# Mutating a minibinder against a Nocardia F420-dependent enzyme

The target is a PPOX class probable F420-dependent enzyme from Nocardia.

Target sequence: MALTLQERQEFLAQPHIGALAVAVAPDRAPLNVPIWYQYEPGGELWILTGVESVKLRRLRDAGRFSLMAQVLEPTVRYVTAEGPITRVEPMTDAMHREMAARYLPPDKVDPYLKFAESHGDQVAVFMRPEKWLSADLGDLSELG

Starting minibinder sequence: MSEDEFFKQAANILVDFNNSSGDDDSFNLLIYIILEMDKKYPGGSSVLIDYLEELKSSADSEEQKEFFEDLIEFLKELEK

Here is the predicted structure of the unmutated complex.
Amino acid sequence: MALTLQERQEFLAQPHIGALAVAVAPDRAPLNVPIWYQYEPGGELWILTGVESVKLRRLRDAGRFSLMAQVLEPTVRYVTAEGPITRVEPMTDAMHREMAARYLPPDKVDPYLKFAESHGDQVAVFMRPEKWLSADLGDLSELG
Amino acid sequence: MSEDEFFKQAANILVDFNNSSGDDDSFNLLIYIILEMDKKYPGGSSVLIDYLEELKSSADSEEQKEFFEDLIEFLKELEK
Repeated sequence: MALTLQERQEFLAQPHIGALAVAVAPDRAPLNVPIWYQYEPGGELWILTGVESVKLRRLRDAGRFSLMAQVLEPTVRYVTAEGPITRVEPMTDAMHREMAARYLPPDKVDPYLKFAESHGDQVAVFMRPEKWLSADLGDLSELG
Repeated sequence: MSEDEFFKQAANILVDFNNSSGDDDSFNLLIYIILEMDKKYPGGSSVLIDYLEELKSSADSEEQKEFFEDLIEFLKELEK
């Protein structure tokens, strides 16, 4: 069944692996890649990407993106949020740590950040969610 | 896919990340997957480290050797 707005926001607030989709060209399928994202209910959704990445160029050209996340447990659910990019800012150390701490165990955050220092400058890309899609298909383990 | 095949593929992805577009998303997803695999198969990342040491020994440049050294050090920290 469709989720309420609050349920959609709470779902994306959890650190699921996102699927980023961004338009590229009329004769090309959208760029679609897995990505870490940050989201707080009622706020903007943001991602990190390299300043020289193809992903960033496509994001700037499109001016908007879509993010979907899904799980299979405890119920099969997905949530998609899409909207315009509102700002692109240099990634701060605080943003980088916030994103890493969201997805990694606490004791792995510092080693990850140390290694990531060698991979060039990044930006944070912010999107205001304006359109939502969602479904909760229930607990598939009960079908067996 | 066997455990060895998974870690060999993971090593190739990490090498491709350094040698090509610098796709942060594949790297982050791979780190997440490695951590999940280590929960299921303790010590699995040692196989990955062994493959990377072999690749490092064949590296053509100091920049590439330094990349392998940094990556190996990071993966050793993940094992802890």

All structures here are computed, and every effect on binding is an estimate that no experiment has tested.

## The binder's helical surfaces

The first variant changes serine 46 to glutamate and valine 47 to lysine in the binder's helix 3, and aspartate 70 to glutamate in helix 4. The starting design, which serves as the reference, has no reliable placement on the target, so these residues have no known partners. Computed binding is about the same. The variant is equally uncertain in its placement and is set aside.

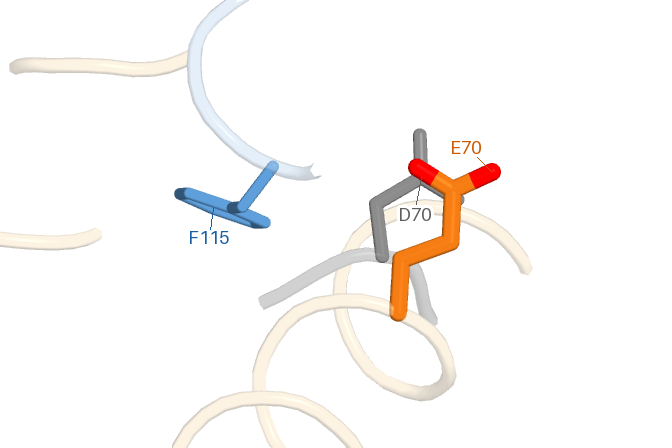
Aspartate 70 to glutamate is shown with the target's Phe115, with the old side chain gray, the new one orange and target residues blue. Each close-up shows one of several predicted models, with close polar atoms joined by dashes; only those that persist from model to model count as bonds in the text.

The next variant changes phenylalanine 17 to leucine in helix 1, and aspartate 24 to tyrosine and aspartate 25 to phenylalanine in helix 2, again at positions without established contacts. For these mutations, predicted binding is lower. Neither design docks convincingly, so contacts cannot explain the difference.

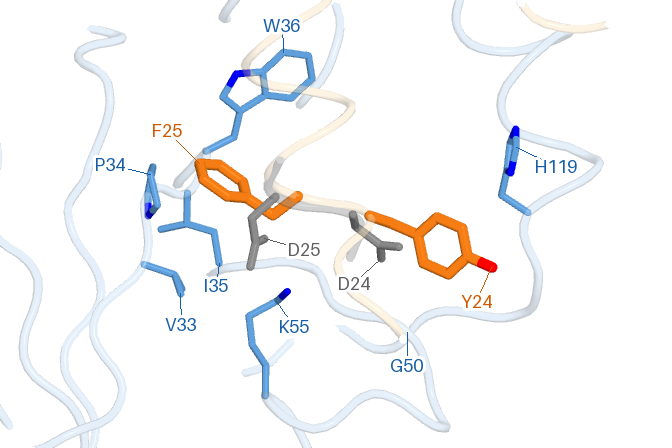
Aspartate 24 to tyrosine and aspartate 25 to phenylalanine appear with target residues including Pro34, Ile35 and Lys55.

Another variant changes leucine 29 to isoleucine and tyrosine 32 to asparagine in helix 2, and leucine 78 to phenylalanine in helix 4, none of which has a known partner. When these mutations enter the reference, modeled binding improves, and the variant becomes the new reference. A defined complex emerges. Ile29 rests against the target's Ile17, Pro34 and Ile35. Asn32 lies against the target's Trp36 and hydrogen-bonds both to it and to the backbone of Tyr103. Phe78 meets the target's Lys108 through packing and a backbone hydrogen bond. Nonpolar contact combined with directional bonds plausibly fixes the orientation, though no single mutation can take the credit.

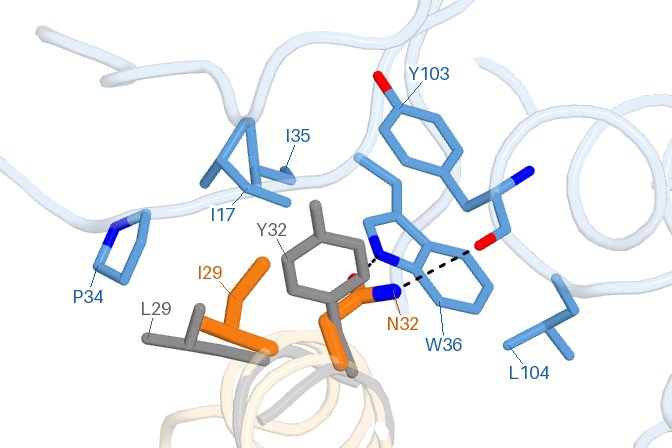
Leucine 29 to isoleucine and tyrosine 32 to asparagine are drawn with the target's Ile17, Pro34, Ile35, Trp36 and Tyr103.

## Contacts along helices 2 and 4

Isoleucine 31 to glutamate, in helix 2, is paired with phenylalanine 67 to valine, in helix 4. The original residues only graze the target's Leu104 and His119, respectively. With this pair, the binder is expected to bind far less avidly, and its placement becomes uncertain. Such light contacts hardly explain the loss; these hydrophobic residues may also support the binder's own fold.

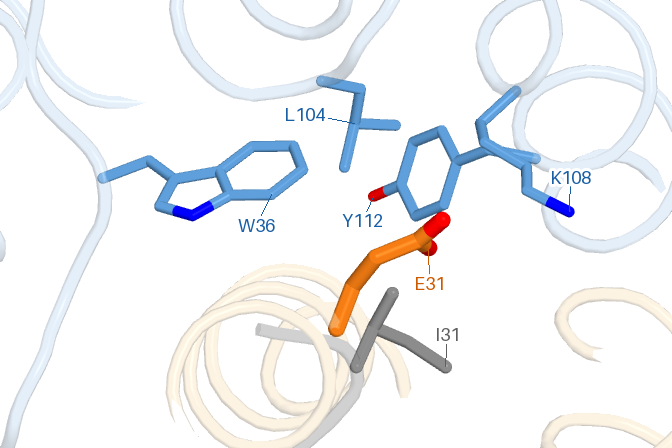
Isoleucine 31 to glutamate is shown with the target's Trp36, Leu104, Lys108 and Tyr112.

The next mutations are aspartate 23 to glutamate, aspartate 25 to lysine and aspartate 70 to tyrosine. Asp23, in the loop before helix 2, and Asp25 both form salt bridges with the target's Lys55. Asp25 also packs against that lysine and the target's Ile35, while Asp70 lies on the target's Phe115. Modeling suggests much poorer binding, with no dependable docking. Lys25 would put a positive charge beside the target's lysine, a likely liability, although the other mutations may contribute.

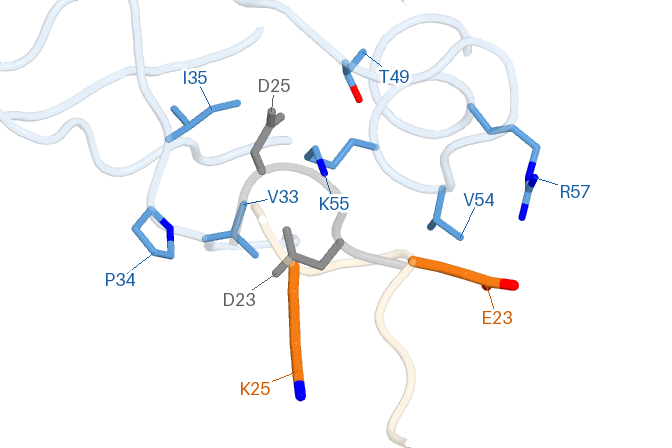
Aspartate 23 to glutamate and aspartate 25 to lysine appear with target residues including Ile35, Thr49 and Lys55.

Within helix 2, a variant changes aspartate 25 to glutamate, isoleucine 29 to serine and leucine 35 to proline. Asp25 pairs with the target's Lys55, Ile29 covers the target's patch around Ile17, and Leu35 touches the target's Pro105. Computed binding is far weaker, and no clear complex forms. Each mutation offers a possible cause: glutamate moves the charge outward, serine gives up nonpolar surface, and proline tends to break helices.

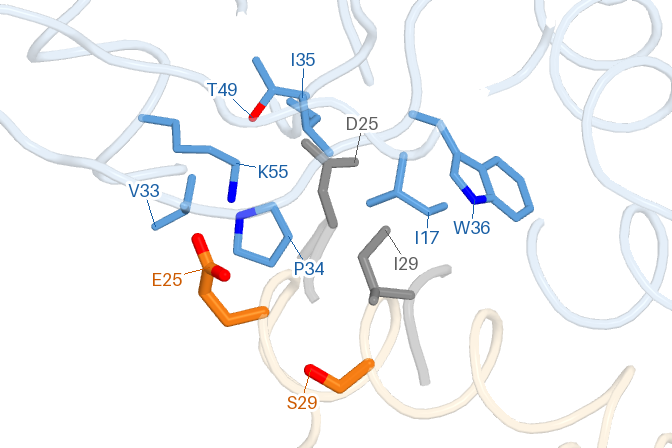
Aspartate 25 to glutamate and isoleucine 29 to serine, overlaid on the reference pose, are shown with the target's Ile17, Pro34, Ile35 and Lys55.

Isoleucine 29 to arginine comes next, with phenylalanine 74 to methionine and phenylalanine 78 to methionine. Ile29 occupies its nonpolar patch, while in helix 4 Phe74 lies across the target's Pro111, Tyr112 and Phe115, and Phe78 leans on the target's Lys108. For this combination, predicted binding is much lower, and the binder has no settled position. Arginine probably suits the nonpolar patch poorly, and flexible methionines may be weak substitutes for flat rings.

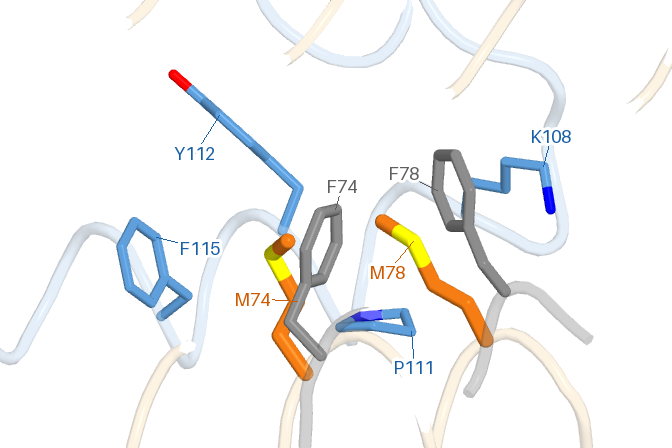
Phenylalanine 74 to methionine and phenylalanine 78 to methionine are drawn with the target's Lys108, Pro111, Tyr112 and Phe115.

A further variant combines asparagine 28 to leucine, leucine 71 to phenylalanine and phenylalanine 78 to methionine. Asn28, in helix 2, sits against the target's Trp36 and Tyr112 and hydrogen-bonds to the latter. Leu71 and Phe78 touch the target's Phe115 and Lys108, respectively. When these mutations are introduced, modeled binding declines sharply and the docking becomes unreliable. Leucine resembles asparagine in size but cannot make its side-chain hydrogen bond, which may account for part of the loss.

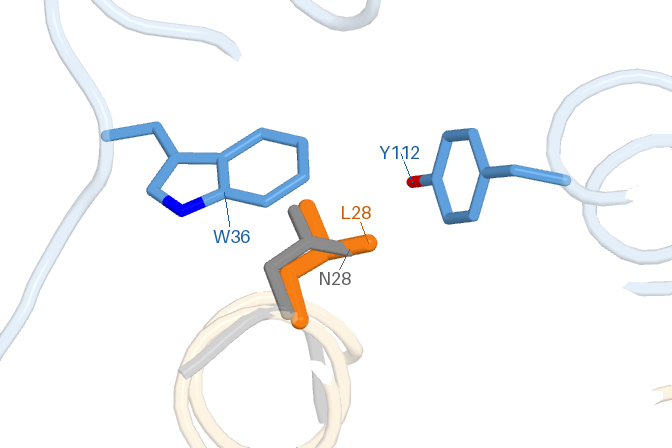
Asparagine 28 to leucine is shown with the target's Trp36 and Tyr112.

## The start of helix 2 and the target's Lys55

Glycine 22 to methionine, in the binder's loop, accompanies aspartate 25 to asparagine. Gly22 just brushes the target's Val54, while Asp25 packs against the target's Ile35 and Lys55 and forms a salt bridge with the lysine. With these mutations, the binder is expected to bind more avidly, and the variant becomes the reference. Met22 finds no consistent partner. Asn25 keeps the packing and hydrogen-bonds to the target's Lys55 and Pro34 backbone, and the binder's Glu77 gains a backbone hydrogen bond to the target's Lys108. An amide can donate hydrogen bonds as well as accept them, which may suit this site better than a carboxylate of the same size.

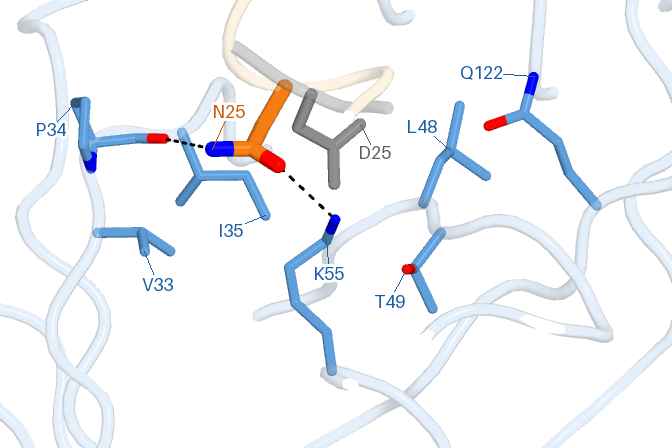
Aspartate 25 to asparagine appears with target residues including Pro34, Ile35 and Lys55.

The following variant changes aspartate 24 to valine, isoleucine 33 to glutamine and aspartate 70 to glutamate. Asp24 bonds to the target's Gly50 backbone and pairs with its Lys55, Ile33 in helix 2 has no regular partner, and Asp70 rests on the target's Phe115. Modeling suggests better binding, and all three mutations pass into the reference. Val24 packs against the target's Gln122, Gln33 stays out of steady contact, and Glu70 adds a hydrogen bond to the target's His119. The binder's Asn25 trades its bond to the target's Pro34 for bonds to Thr49 and the Leu48 backbone. The binder's Phe17 reaches the target's Phe115, while Glu77 loses its backbone bond. The gain may reflect this reseating and glutamate's longer reach. Glu70 brought no predicted benefit in the first variant, perhaps because there was no defined interface to use it.

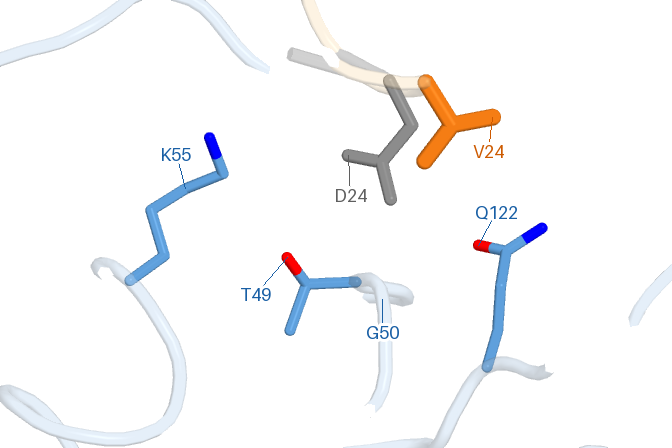
Aspartate 24 to valine is drawn with the target's Thr49, Gly50, Lys55 and Gln122.

## Helix 4 and the target's Lys108 to His119

In helix 4, a variant changes leucine 71 to phenylalanine, glutamate 77 to lysine and glutamate 79 to arginine. The old residues touch the target's Phe115, Pro111 and, lightly, Lys108, in that order. Computed binding is weaker, so the reference stands. Phe71 keeps its partner, Lys77 only skims the target, and Arg79 has no lasting contact. Phe78 loses its backbone bond to the target's Lys108, and new contacts elsewhere, including a salt bridge from Glu70 to the target's Lys114, evidently do not compensate. Two charge reversals near the target's Lys108 are a plausible cause.

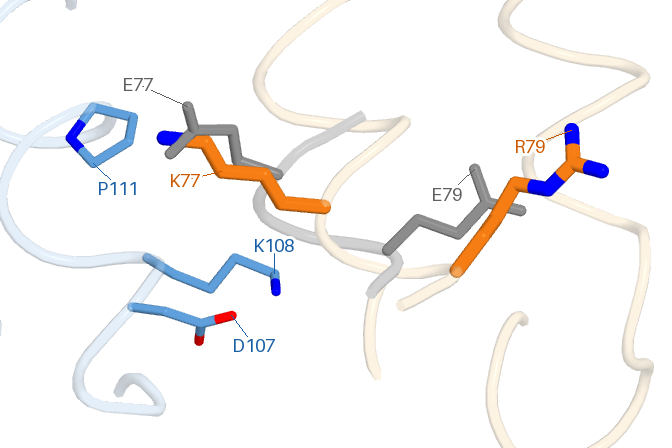
Glutamate 77 to lysine and glutamate 79 to arginine are shown with the target's Asp107, Lys108 and Pro111, with the old binder overlaid on the new pose.

Glutamate 70 to alanine is then paired with leucine 71 to aspartate. Both original residues lie on the target's Phe115, and Glu70 also hydrogen-bonds to its His119. For this pair, predicted binding is lower. Both replacements still touch the ring, but alanine cannot make the hydrogen bond, and aspartate probably makes a poorer neighbor for an aromatic surface than leucine does.

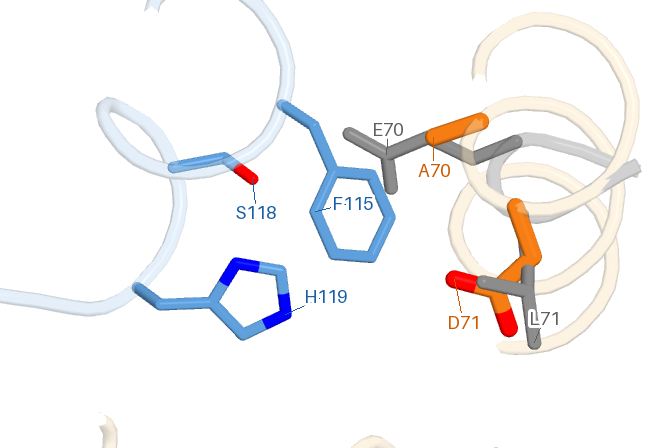
Glutamate 70 to alanine and leucine 71 to aspartate appear with the target's Phe115, Ser118 and His119.

Another variant changes phenylalanine 17 to leucine, phenylalanine 74 to tyrosine and glutamate 77 to methionine. Phe17 touches the target's Phe115 and His119, Phe74 spans its Pro111, Tyr112 and Phe115, and Glu77 meets its Pro111. When these mutations enter the reference, modeled binding declines steeply. Leu17 falls out of contact, Tyr74 no longer reaches the target's Phe115, and Met77 stays on the proline. Met22 picks up the target's His119, but Asn25 loses its bond to the target's Thr49. The added hydroxyl at position 74 may disturb a close fit, though its effect is not isolated.

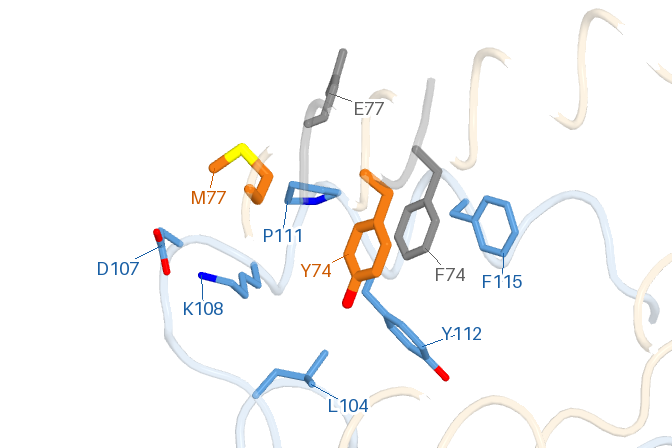
Phenylalanine 74 to tyrosine and glutamate 77 to methionine are drawn with target residues including Pro111, Tyr112 and Phe115.

## Both contact helices and their ends

The next mutations are asparagine 25 to tryptophan, isoleucine 29 to tyrosine and phenylalanine 74 to tyrosine. Asn25 bonds to the target's Leu48 backbone, Thr49 and Lys55, Ile29 packs against its Ile17 and Pro34, and Phe74 covers its patch around Pro111. With these three, the binder is expected to bind far less avidly, and it has no trustworthy placement. All are enlargements at occupied sites, so crowding is a reasonable inference.

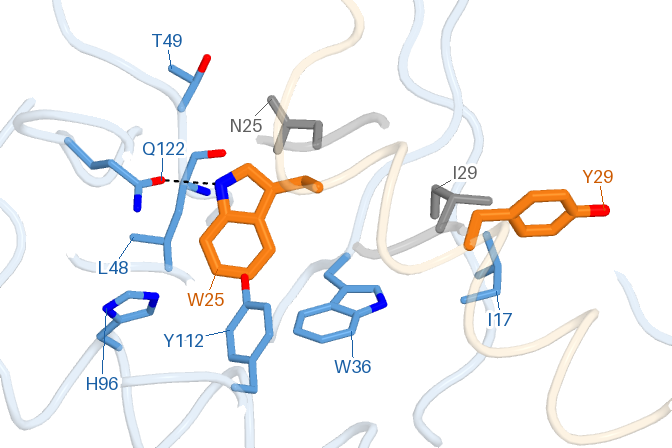
Asparagine 25 to tryptophan and isoleucine 29 to tyrosine are shown with target residues including Ile17, Trp36, Leu48 and Thr49.

A related variant changes asparagine 25 to glutamine, phenylalanine 74 to alanine and phenylalanine 78 to tyrosine. Asn25 holds its hydrogen-bond network, and the two rings lie along the target's helix from Lys108 to Phe115. Modeling suggests much poorer binding, without a well-defined complex. Glutamine may overshoot the bonding partners of asparagine, and alanine removes a broad packing surface. The share due to Tyr78 is unknown.

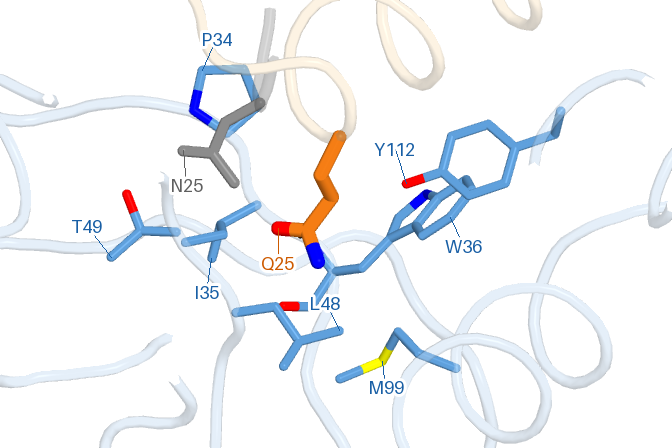
Asparagine 25 to glutamine appears with target residues including Pro34, Ile35, Leu48 and Thr49.

Valine 15 to alanine, in helix 1, is combined with leucine 35 to valine and phenylalanine 68 to valine, in helix 4. Only Leu35 has a steady partner, the target's Lys108. Computed binding is tighter, and this variant becomes the reference. Ala15 and Val68 make no regular contact, while Val35 touches the target's Pro105 as well as Lys108. The binder's Phe78 extends to the target's Pro111, and Glu79 forms a salt bridge with the target's Lys108. Smaller side chains may let the helices settle more favorably. The binder's Phe17 loses its contacts with the target's Phe115 and His119, so these appear dispensable here.

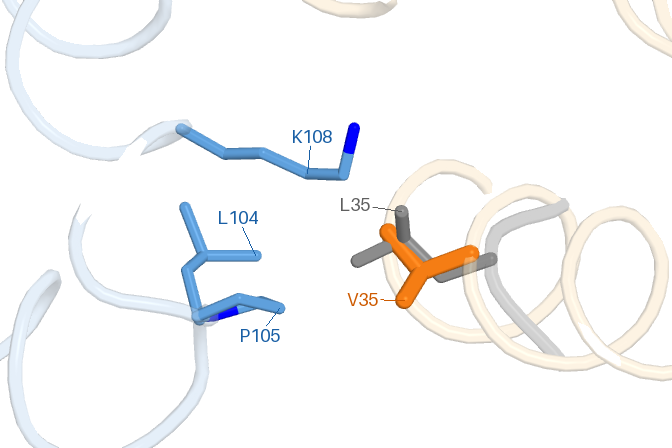
Leucine 35 to valine is drawn with the target's Leu104, Pro105 and Lys108.

The next variant changes valine 24 to serine, glutamate 77 to tryptophan and lysine 80 to asparagine. Val24 and Glu77 rest on the target's Gln122 and Pro111, respectively, and the terminal Lys80 grazes its Asp107. For these mutations, predicted binding is much lower, and the docking is no longer reliable. Serine offers less packing surface than valine and tryptophan may crowd the proline, but the causes cannot be separated.

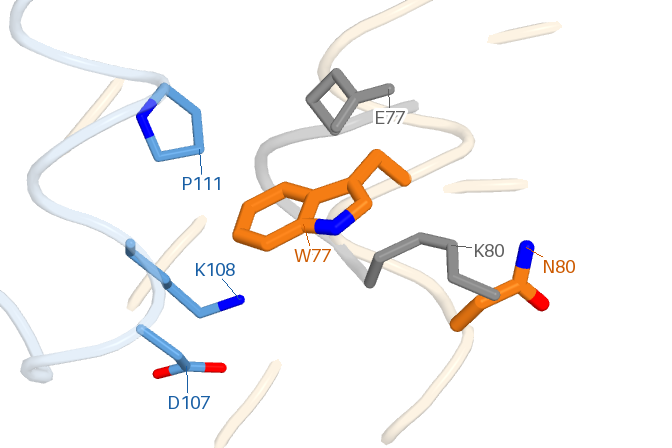
Glutamate 77 to tryptophan and lysine 80 to asparagine, overlaid on the reference pose, are shown with the target's Asp107, Lys108 and Pro111.

Aspartate 23 to serine is combined with leucine 71 to arginine and phenylalanine 78 to valine. Asp23 forms a salt bridge with the target's Lys55, Leu71 touches its Phe115, and Phe78 packs against its Leu104, Lys108 and Pro111, with a backbone bond to the lysine. When these mutations are introduced, modeled binding declines greatly. Ser23 scarcely reaches its partner, Arg71 stays on the ring, and Val78 retains only the packing on the lysine. Asn25 exchanges its bonds to the target's Leu48 and Thr49 for bonds to Pro34 and Lys55, and Phe67 leaves the target's Phe115. Weakening both ends of the interface probably lets the binder shift.

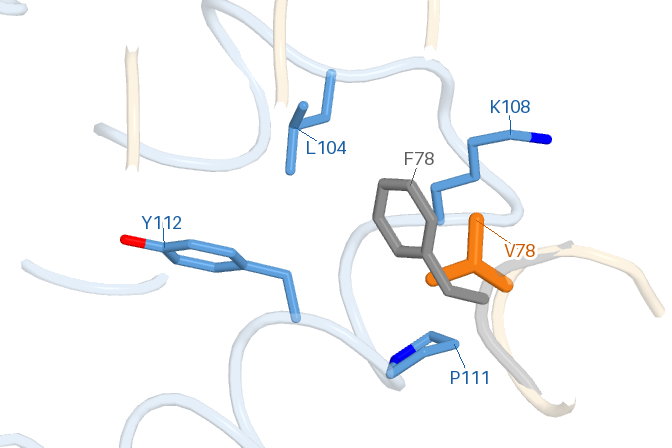
Phenylalanine 78 to valine appears with the target's Leu104, Lys108, Pro111 and Tyr112.

## What the target asks of a binder

The best design is the reference established by valine 15 to alanine, leucine 35 to valine and phenylalanine 68 to valine. It has a confidently modeled interface and is predicted to bind far better than the starting design.

Final minibinder sequence: MSEDEFFKQAANILADFNNSSMDVNSFNILINQIVEMDKKYPGGSSVLIDYLEELKSSADSEEQKEFVEELIEFLKEFEK

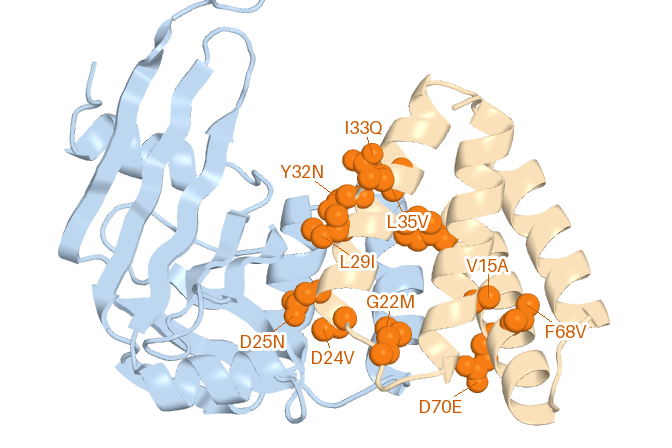
The whole final complex is shown with the target pale blue, the binder pale orange and the side chains that differ from the start as orange spheres.

The predictions favor an interface carried by the binder's helices 2 and 4. Since every variant combines mutations, the preferences at individual positions remain inferences.

Helix 2 is best served by compact side chains. Asparagines at 25, 28 and 32 supply hydrogen bonds: the first to the target's Thr49 and Leu48 backbone, the second to its Tyr112, and the third to its Trp36 and Tyr103 backbone. Branched nonpolar residues pack around them, with Val24 on the target's Gln122, Ile29 on its Ile17 and Pro34, and Val35 on its Pro105 and Lys108.

The target's surface from Leu104 to His119 favors hydrophobic partners, notably the binder's Phe74 and Phe78, supported by Met22, Phe27, Phe67 and Leu71. Acidic residues suit the margins, where the binder's Asp23, Glu70 and Glu79 meet the target's Lys55, His119 and Lys108, respectively, and Glu77 rests on its Pro111.

The models argue against anything longer than asparagine at binder position 25, polar or bulky residues at 29, charge at 71, and replacing the phenylalanines at 74 and 78, even with tyrosine. They also disfavor proline within helix 2 and added positive charge facing the target's Lys55 or Lys108.